The target is superoxide dismutase.

Target sequence: MKQYTYKEMPFKTLNGISDKTNAIHHDKLYAGYVKKKDEIQEKLKGVVLDSANQTYSELRALKDAETFAVNGVYLHDIYFDSLGTDAKPHGEILKEIEKTWGTFENFKALMKACGMAARGWAVLSWDTFEQGLRIYTGDQHNQGGVWGALPVLTLDVYEHAYFIDFGSDRGAYIDTWFQNLHWDRIEKRFKVYKKCSL

Starting binder sequence: GDYRDVSDEELQALFDRLAAFFGQDDPDYEAMFQVARDFLEKHDLTPKELVLRAAEGDDAEYLELLFRVIQEMRRHQ

The predicted pose of the binder on its target:
Amino acid sequence: MKQYTYKEMPFKTLNGISDKTNAIHHDKLYAGYVKKKDEIQEKLKGVVLDSANQTYSELRALKDAETFAVNGVYLHDIYFDSLGTDAKPHGEILKEIEKTWGTFENFKALMKACGMAARGWAVLSWDTFEQGLRIYTGDQHNQGGVWGALPVLTLDVYEHAYFIDFGSDRGAYIDTWFQNLHWDRIEKRFKVYKKCSL
Amino acid sequence: GDYRDVSDEELQALFDRLAAFFGQDDPDYEAMFQVARDFLEKHDLTPKELVLRAAEGDDAEYLELLFRVIQEMRRHQ
Repeated sequence: MKQYTYKEMPFKTLNGISDKTNAIHHDKLYAGYVKKKDEIQEKLKGVVLDSANQTYSELRALKDAETFAVNGVYLHDIYFDSLGTDAKPHGEILKEIEKTWGTFENFKALMKACGMAARGWAVLSWDTFEQGLRIYTGDQHNQGGVWGALPVLTLDVYEHAYFIDFGSDRGAYIDTWFQNLHWDRIEKRFKVYKKCSL
Repeated sequence: GDYRDVSDEELQALFDRLAAFFGQDDPDYEAMFQVARDFLEKHDLTPKELVLRAAEGDDAEYLELLFRVIQEMRRHQ
């Protein structure tokens, strides 16, 4: 199995989300998740199995940390890959959004509300069981994910995504985030995921 | 003040104290917040300035710890 590796940031700058924030978020925090994912998966190769226990064991601690680090990598990759333009929504993803919520504005209102409600992530997902779009929230990198739902667009609402630029004003951050979305990359990801049928 | 004046030793001591709280089964969050507030007050810093100082270091774990403290403070408001 090929190891999933560090991805370069796919844009140079954003509007309203500072270069300092992006450098810290990608070059330090995201890079840290990649490093920790590799470290944890290496430690798992030698972990003692016989003492596994749901209250506490090294295996349990490593498995919990694994999903935190791995989802930290994947959710951030999608977050960064979805940014970098001021282009308007378009493509099959827009048609599916409008089919699902009537208007893009209805989707935008719901996604923002989910971002205000979540402690970690709001995720526009392709649900492979129902074959439709849903927004799921998660309070940590490894909490709230729906097994069988593929993350089309991830909104990071951890404070590290916005605190330097926006302080406590998460609402203003989310408005700014919408203005930076790279709809061609979101469309490409959606088209791949839409082909997944259960 | 100027967050660049916070020494590496002072910053390390802060992170060691904060990390100890998260090593406990049931962290005393109010005591942890007071440690953070005292440090900010001592150095006349905002939380943003402390984040910027921590970002000058190479240890992503310390940055994540600091953001986790900020997140927990917001939860307990």

All structures and binding outcomes here are computed, and none has been tested by experiment.

What does p.Glu41Ala do in the binder's second helix?

Prediction: binding is essentially unchanged. Neither glutamate nor alanine makes lasting contact with the target from this position, so the interface has little to gain or lose. The starting sequence remains the working design.

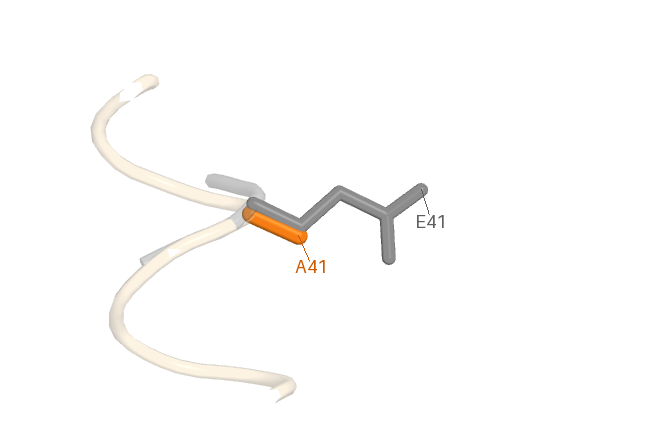
The p.Glu41Ala site, with no target residue near enough to draw; close-ups show old side chains in gray, new ones in orange and target residues in blue. These views use one predicted model apiece and draw its polar contacts as dashes; the description keeps to bonds found in a majority of the models.

How does the binder respond to p.Ala55Met in helix 3?

Prediction: binding is reduced. Ala55 rests against the target's Ile24 while its backbone hydrogen-bonds to target Lys28. With methionine, the binder cannot be placed reliably. A longer side chain may crowd this close approach, and alanine stays.

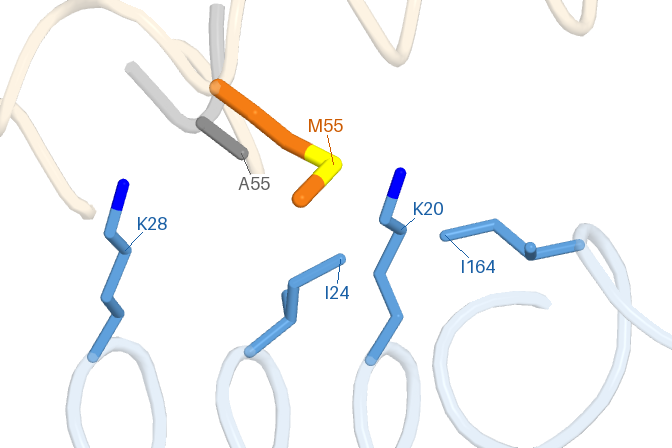
The p.Ala55Met change with target Lys20, Ile24, Lys28 and Ile164.

What happens with p.Arg74Ile in helix 4?

Prediction: binding is improved. Arg74 lies against the target's Glu159 and Ser168 and forms a salt bridge with Glu159, but it also sits near the positive charge of target Arg170. Isoleucine still touches Glu159 and Ser168 and adds target Phe163.

Hydrophobic contact and relief from repulsion seem to outweigh the loss of the salt bridge and of a contact between binder Leu63 and target Lys28. This mutant becomes the working design.

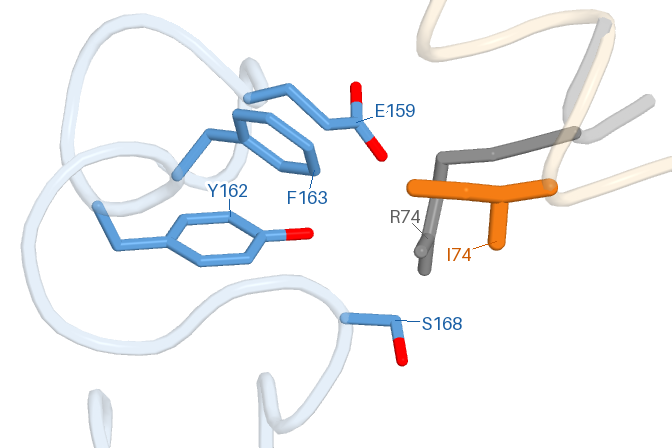
The p.Arg74Ile change with target Glu159, Tyr162, Phe163 and Ser168.

Next door, what comes of reversing a charge with p.Arg75Glu?

Prediction: binding stays at about the same level. Arg75 touches the target's Arg119, like charge against like, and glutamate turns that pairing into a salt bridge. Binder Lys48 also gains a hydrogen bond to the backbone of target Ile164, and binder Glu61 meets target Lys36. However, binder Gln71 loses its hydrogen bonds to target Arg119 and Glu159. These shifts may offset one another, and Arg75 is retained.

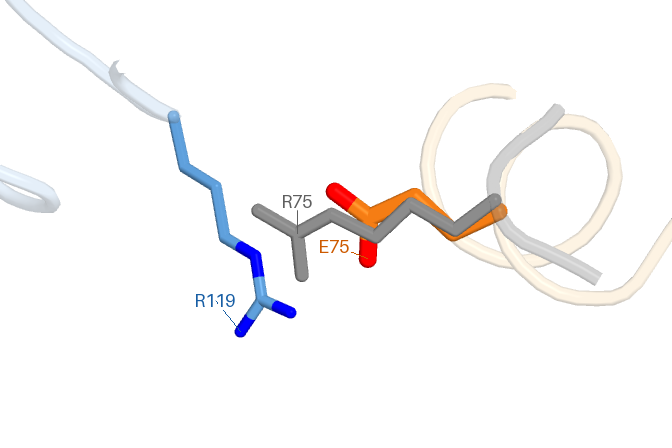
The p.Arg75Glu change with target Arg119.

What is the effect of p.Phe67Arg, midway along helix 4?

Prediction: binding is greatly reduced. Phe67 nestles against the target's Leu29, Glu159 and His160, whereas the arginine mutant has no trustworthy modelled position on the target. A flexible, charged side chain is probably a poor substitute for a flat hydrophobic ring here, even with a glutamate nearby. The change is dropped.

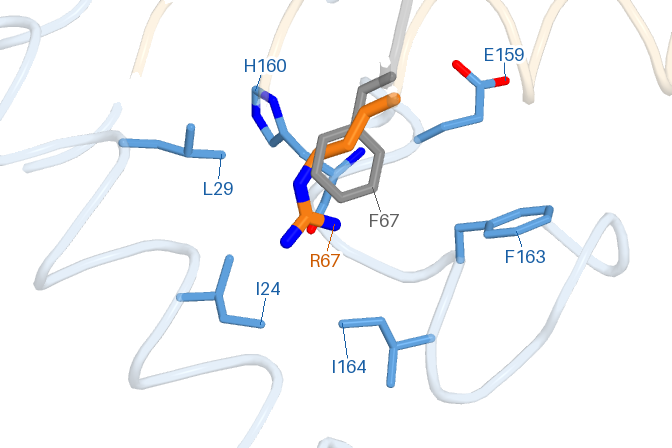
The p.Phe67Arg mutant laid onto the earlier design's pose, with target Ile24, Leu29, Glu159, His160, Phe163 and Ile164.

How does p.Lys48Tyr fare in helix 3?

Prediction: the change reduces binding. In this comparison Lys48 only grazes the target's Phe163 and Ile164. Tyrosine sits more fully against Ile164, and binder Leu63 regains its contact with target Lys28. The added contacts do not explain the decline, and lysine is kept.

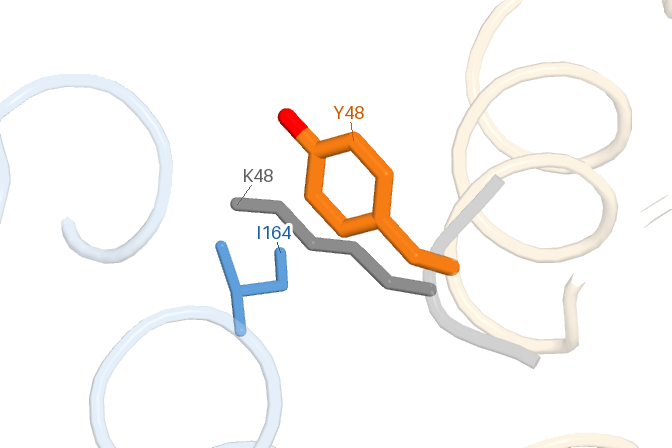
The p.Lys48Tyr change with target Ile164.

What if p.Ala60Leu and p.Glu64Lys are made together?

Prediction: the pair leaves binding roughly unchanged. Ala60 skims the target's Lys28, Leu29 and Gly32, and leucine makes firmer contact with Lys28. Meanwhile, Glu64's hydrogen bonds to target Tyr33 and His160 give way to a lysine that just brushes Leu29. A gain could be masking a loss, or both changes could matter little. Neither is adopted.

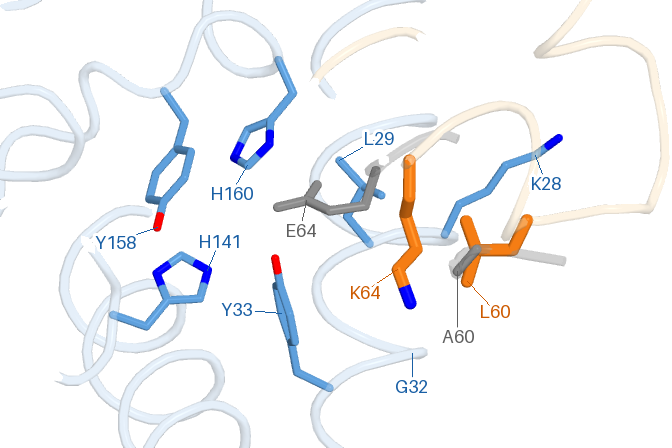
The p.Ala60Leu and p.Glu64Lys changes with target Lys28, Leu29, Gly32, Tyr33, His141, Tyr158 and His160.

What does p.Gln71Ala do in helix 4?

Prediction: binding is greatly improved. Gln71 lies against the target's Glu159 and hydrogen-bonds both to it and to the backbone of target Arg119. Alanine keeps only the nonpolar contact with Glu159, so the contacts alone do not account for the gain.

Alanine favors helices, and its small size may let this one settle more comfortably. The glutamine's hydrogen bonds may also fail to repay the cost of shedding water. The mutant takes over as the working design.

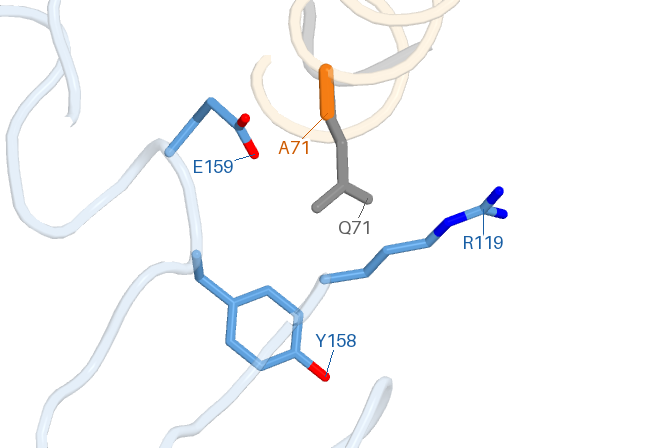
The p.Gln71Ala change with target Arg119, Tyr158 and Glu159.

What follows from exchanging one positive side chain for another with p.Lys48Arg?

Prediction: there is no appreciable change in binding. In the current working design, Lys48 lies along the target's Ile164 and hydrogen-bonds to its backbone. Arginine does the same, as suits another long chain ending in hydrogen-bond donors. Lysine remains.

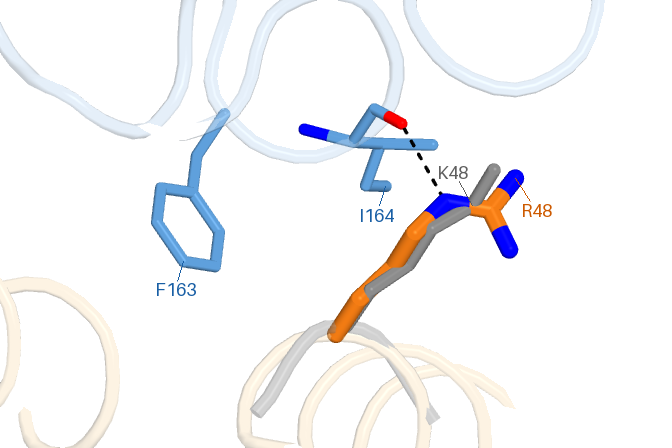
The p.Lys48Arg change with target Phe163 and Ile164.

One turn along helix 3, how does p.Val51Leu turn out?

Prediction: binding is sharply reduced. Val51 sits against the target's Ile164, while leucine meets target Phe163 instead. Both side chains are hydrophobic, which points to shape as the cause: the longer leucine, branching farther from the backbone, apparently cannot reproduce valine's fit. Valine stays.

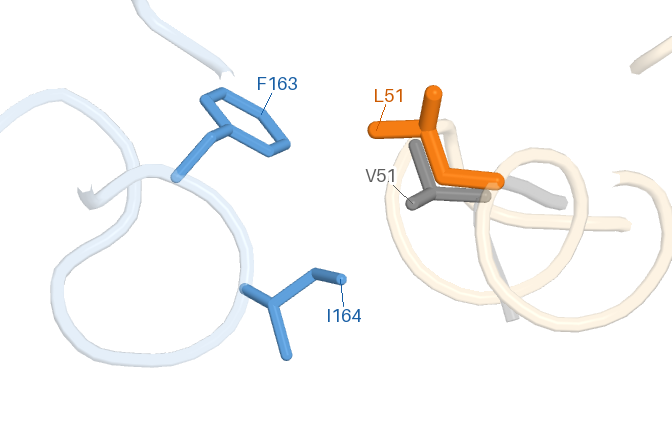
The p.Val51Leu change with target Phe163 and Ile164.

What about p.Pro47Trp, near the start of the same helix?

Prediction: binding is much as before. Proline and tryptophan both contact the target's Phe163, and binder Glu64 picks up a contact with target Leu29. There seems to be room for a large ring but no clear reward for it, so the change is set aside.

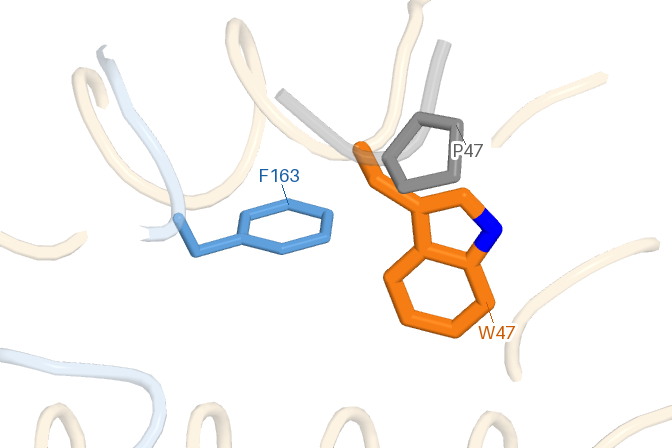
The p.Pro47Trp change with target Phe163.

How does the binder respond when p.Arg75Phe puts an aromatic ring near its C-terminus?

Prediction: reduced binding. Phenylalanine preserves the contact with the target's Arg119 and removes the like-charge pairing, so the contacts offer no obvious reason for the setback. Since arginine and glutamate performed similarly earlier, this position may prefer a polar side chain of either charge. Arg75 is kept.

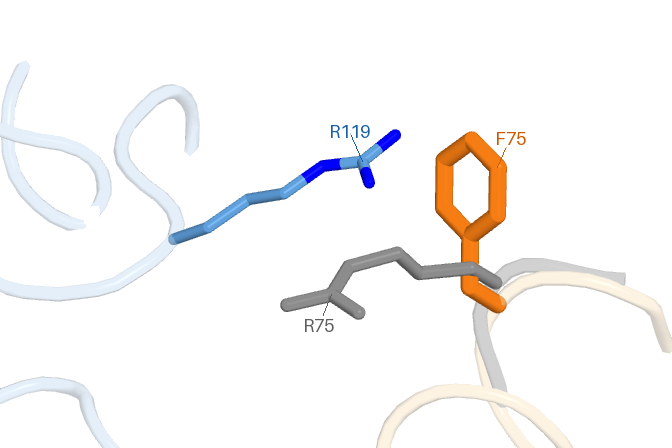
The p.Arg75Phe change with target Arg119.

What happens when p.Phe67His exchanges one ring for another?

Prediction: binding is greatly reduced. Phe67 here touches the target's Glu159 and His160, but histidine reaches only His160. Binder Glu64 gains a contact with target Leu29, evidently without making up the difference. Taken with the arginine mutant, this suggests that the site needs a sizable nonpolar surface, which a smaller, polar ring cannot supply. Phenylalanine remains.

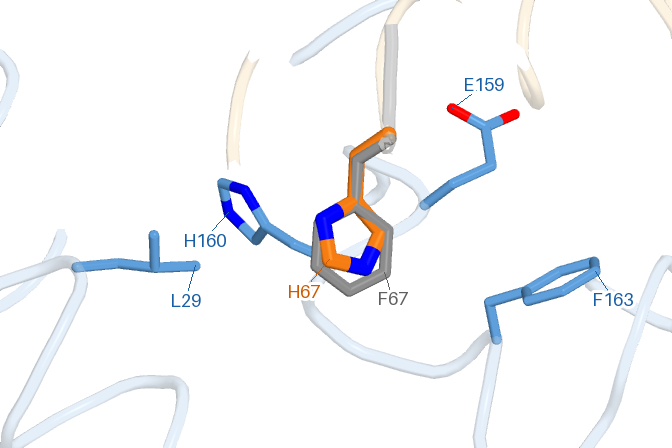
The p.Phe67His change with target Leu29, Glu159, His160 and Phe163.

What is the combined effect of p.Phe15Leu and p.Pro47Met?

Prediction: together they improve binding. Position 15, in helix 1, has no persistent target contact with either side chain. At position 47, methionine takes over proline's contact with the target's Phe163. Flexible methionine might fit that ring better than proline or tryptophan, or leucine might help the binder's own fold. Neither is tested alone, so the credit cannot be assigned. Both enter the working design.

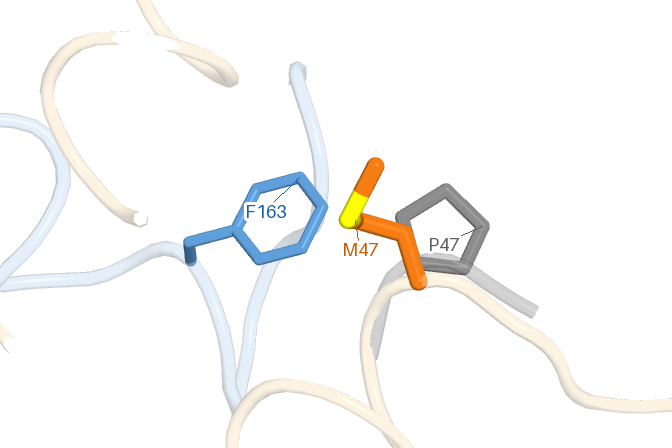
The p.Pro47Met change with target Phe163.

What does p.Ala60Ile do at the beginning of helix 4?

Prediction: binding is effectively unchanged. Alanine makes only glancing contact with the target's Lys28 and Leu29. Isoleucine rests against both and reaches target Gly32, while binder Ile74 adds a contact with target Glu159. As in the mutant containing Leu60, more contact brings no clear net benefit. Alanine stays.

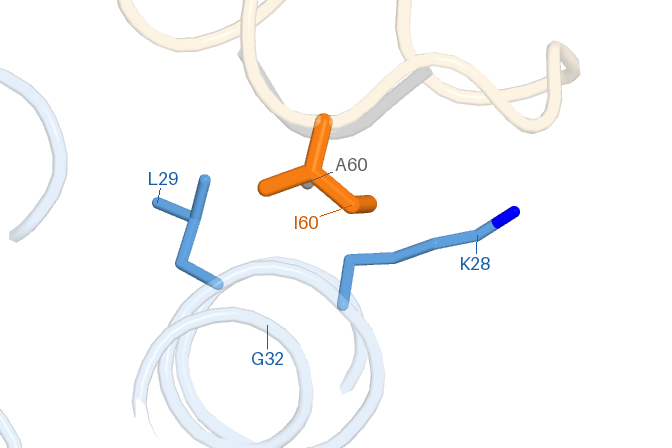
The p.Ala60Ile change with target Lys28, Leu29 and Gly32.

How does p.Leu45Ile fare alongside p.Lys48Arg?

Prediction: binding again shows no real change. Position 45 lies in a binder loop, and neither residue there engages the target steadily. Arg48 reproduces lysine's side-chain contact and backbone hydrogen bond with target Ile164. Neither change is carried forward.

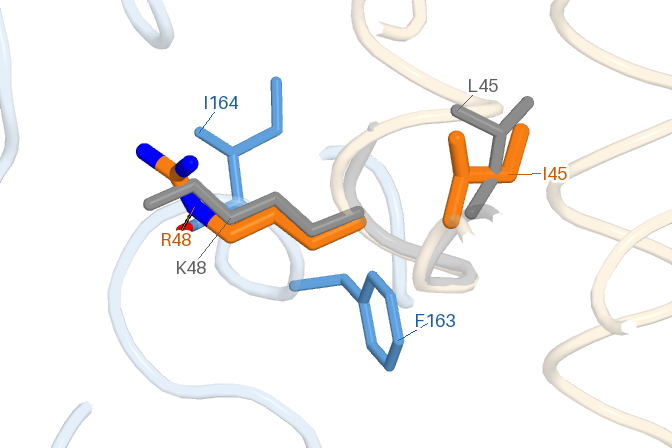
The p.Leu45Ile and p.Lys48Arg changes with target Phe163 and Ile164.

What results from combining p.Ala55Tyr with p.Glu64Ser?

Prediction: this combination reduces binding. Tyr55 spreads across the target's Lys20, Ile24 and Lys28, but the hydrogen bonds from the binder backbone at positions 55 and 57 to Lys28 disappear. Ser64 gives up glutamate's hydrogen bonds to target Tyr33 and His160 and only skims Leu29. Elsewhere, binder Asp58 forms a salt bridge with Lys28, binder Leu63 touches Lys28, and binder Phe67 reaches Ile24.

Methionine at 55 also fared poorly, and an earlier mutant lost the Glu64 bonds without net harm. That makes bulk at 55 the likelier cause, though the two changes are not separated. Both are discarded.

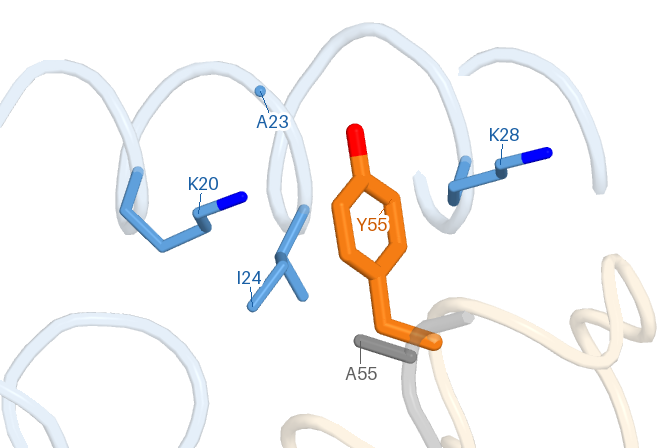
The p.Ala55Tyr change with target Lys20, Ala23, Ile24 and Lys28.

What happens when p.Asp25Pro accompanies p.Lys48Arg?

Prediction: binding remains about the same. Position 25 sits in a binder loop with no sustained target contact before or after. Arg48 once more matches lysine's interactions with target Ile164, and binder Ile74 gains a contact with target Glu159. The working design is left as it is.

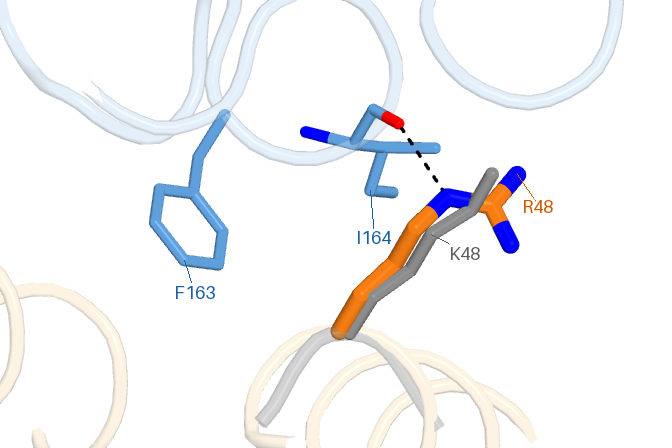
The p.Lys48Arg change with target Phe163 and Ile164.

The best design overall carries p.Phe15Leu, p.Pro47Met, p.Gln71Ala and p.Arg74Ile. Its predicted binding is greatly improved over the start, and its interface is modelled with confidence.

Final binder sequence: GDYRDVSDEELQALLDRLAAFFGQDDPDYEAMFQVARDFLEKHDLTMKELVLRAAEGDDAEYLELLFRVIAEMIRHQ

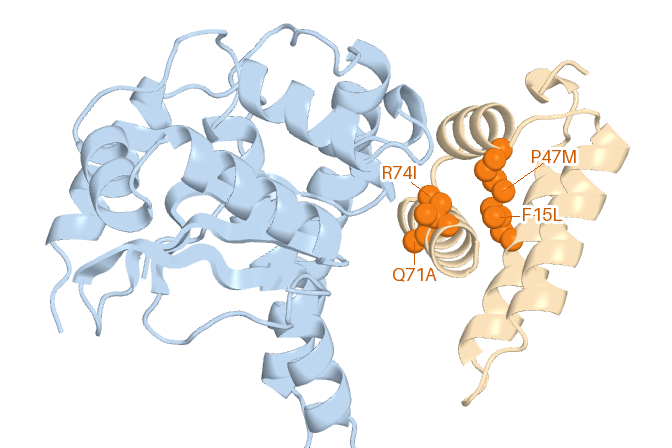
The final complex, with the target in pale blue, the binder in pale orange and side chains that differ from the start as orange spheres.

For this target, the predictions favor closely fitted hydrophobic side chains on binder helices 3 and 4. Binder Met47, Ile70 and Ile74 gather around the target's Phe163, and Val51 fits against target Ile164, where lysine or arginine at binder position 48 adds a hydrogen bond to the backbone. Binder Phe67 covers target Glu159 and His160. Small residues are favored at binder position 71, beside Glu159, and at 55, where the binder backbone bonds to target Lys28.

Binder Glu61 pairs with target Lys36, and binder Glu64 with target Tyr33 and His160, although neither is shown to be essential. The predictions argue against polar replacements for the binder's Phe67, leucine at 51, bulk at 55, tyrosine at 48 and phenylalanine at 75. Above all, they favor fit over added contacts: both single changes that improve predicted binding give up a salt bridge or hydrogen bonds for a smaller, nonpolar side chain.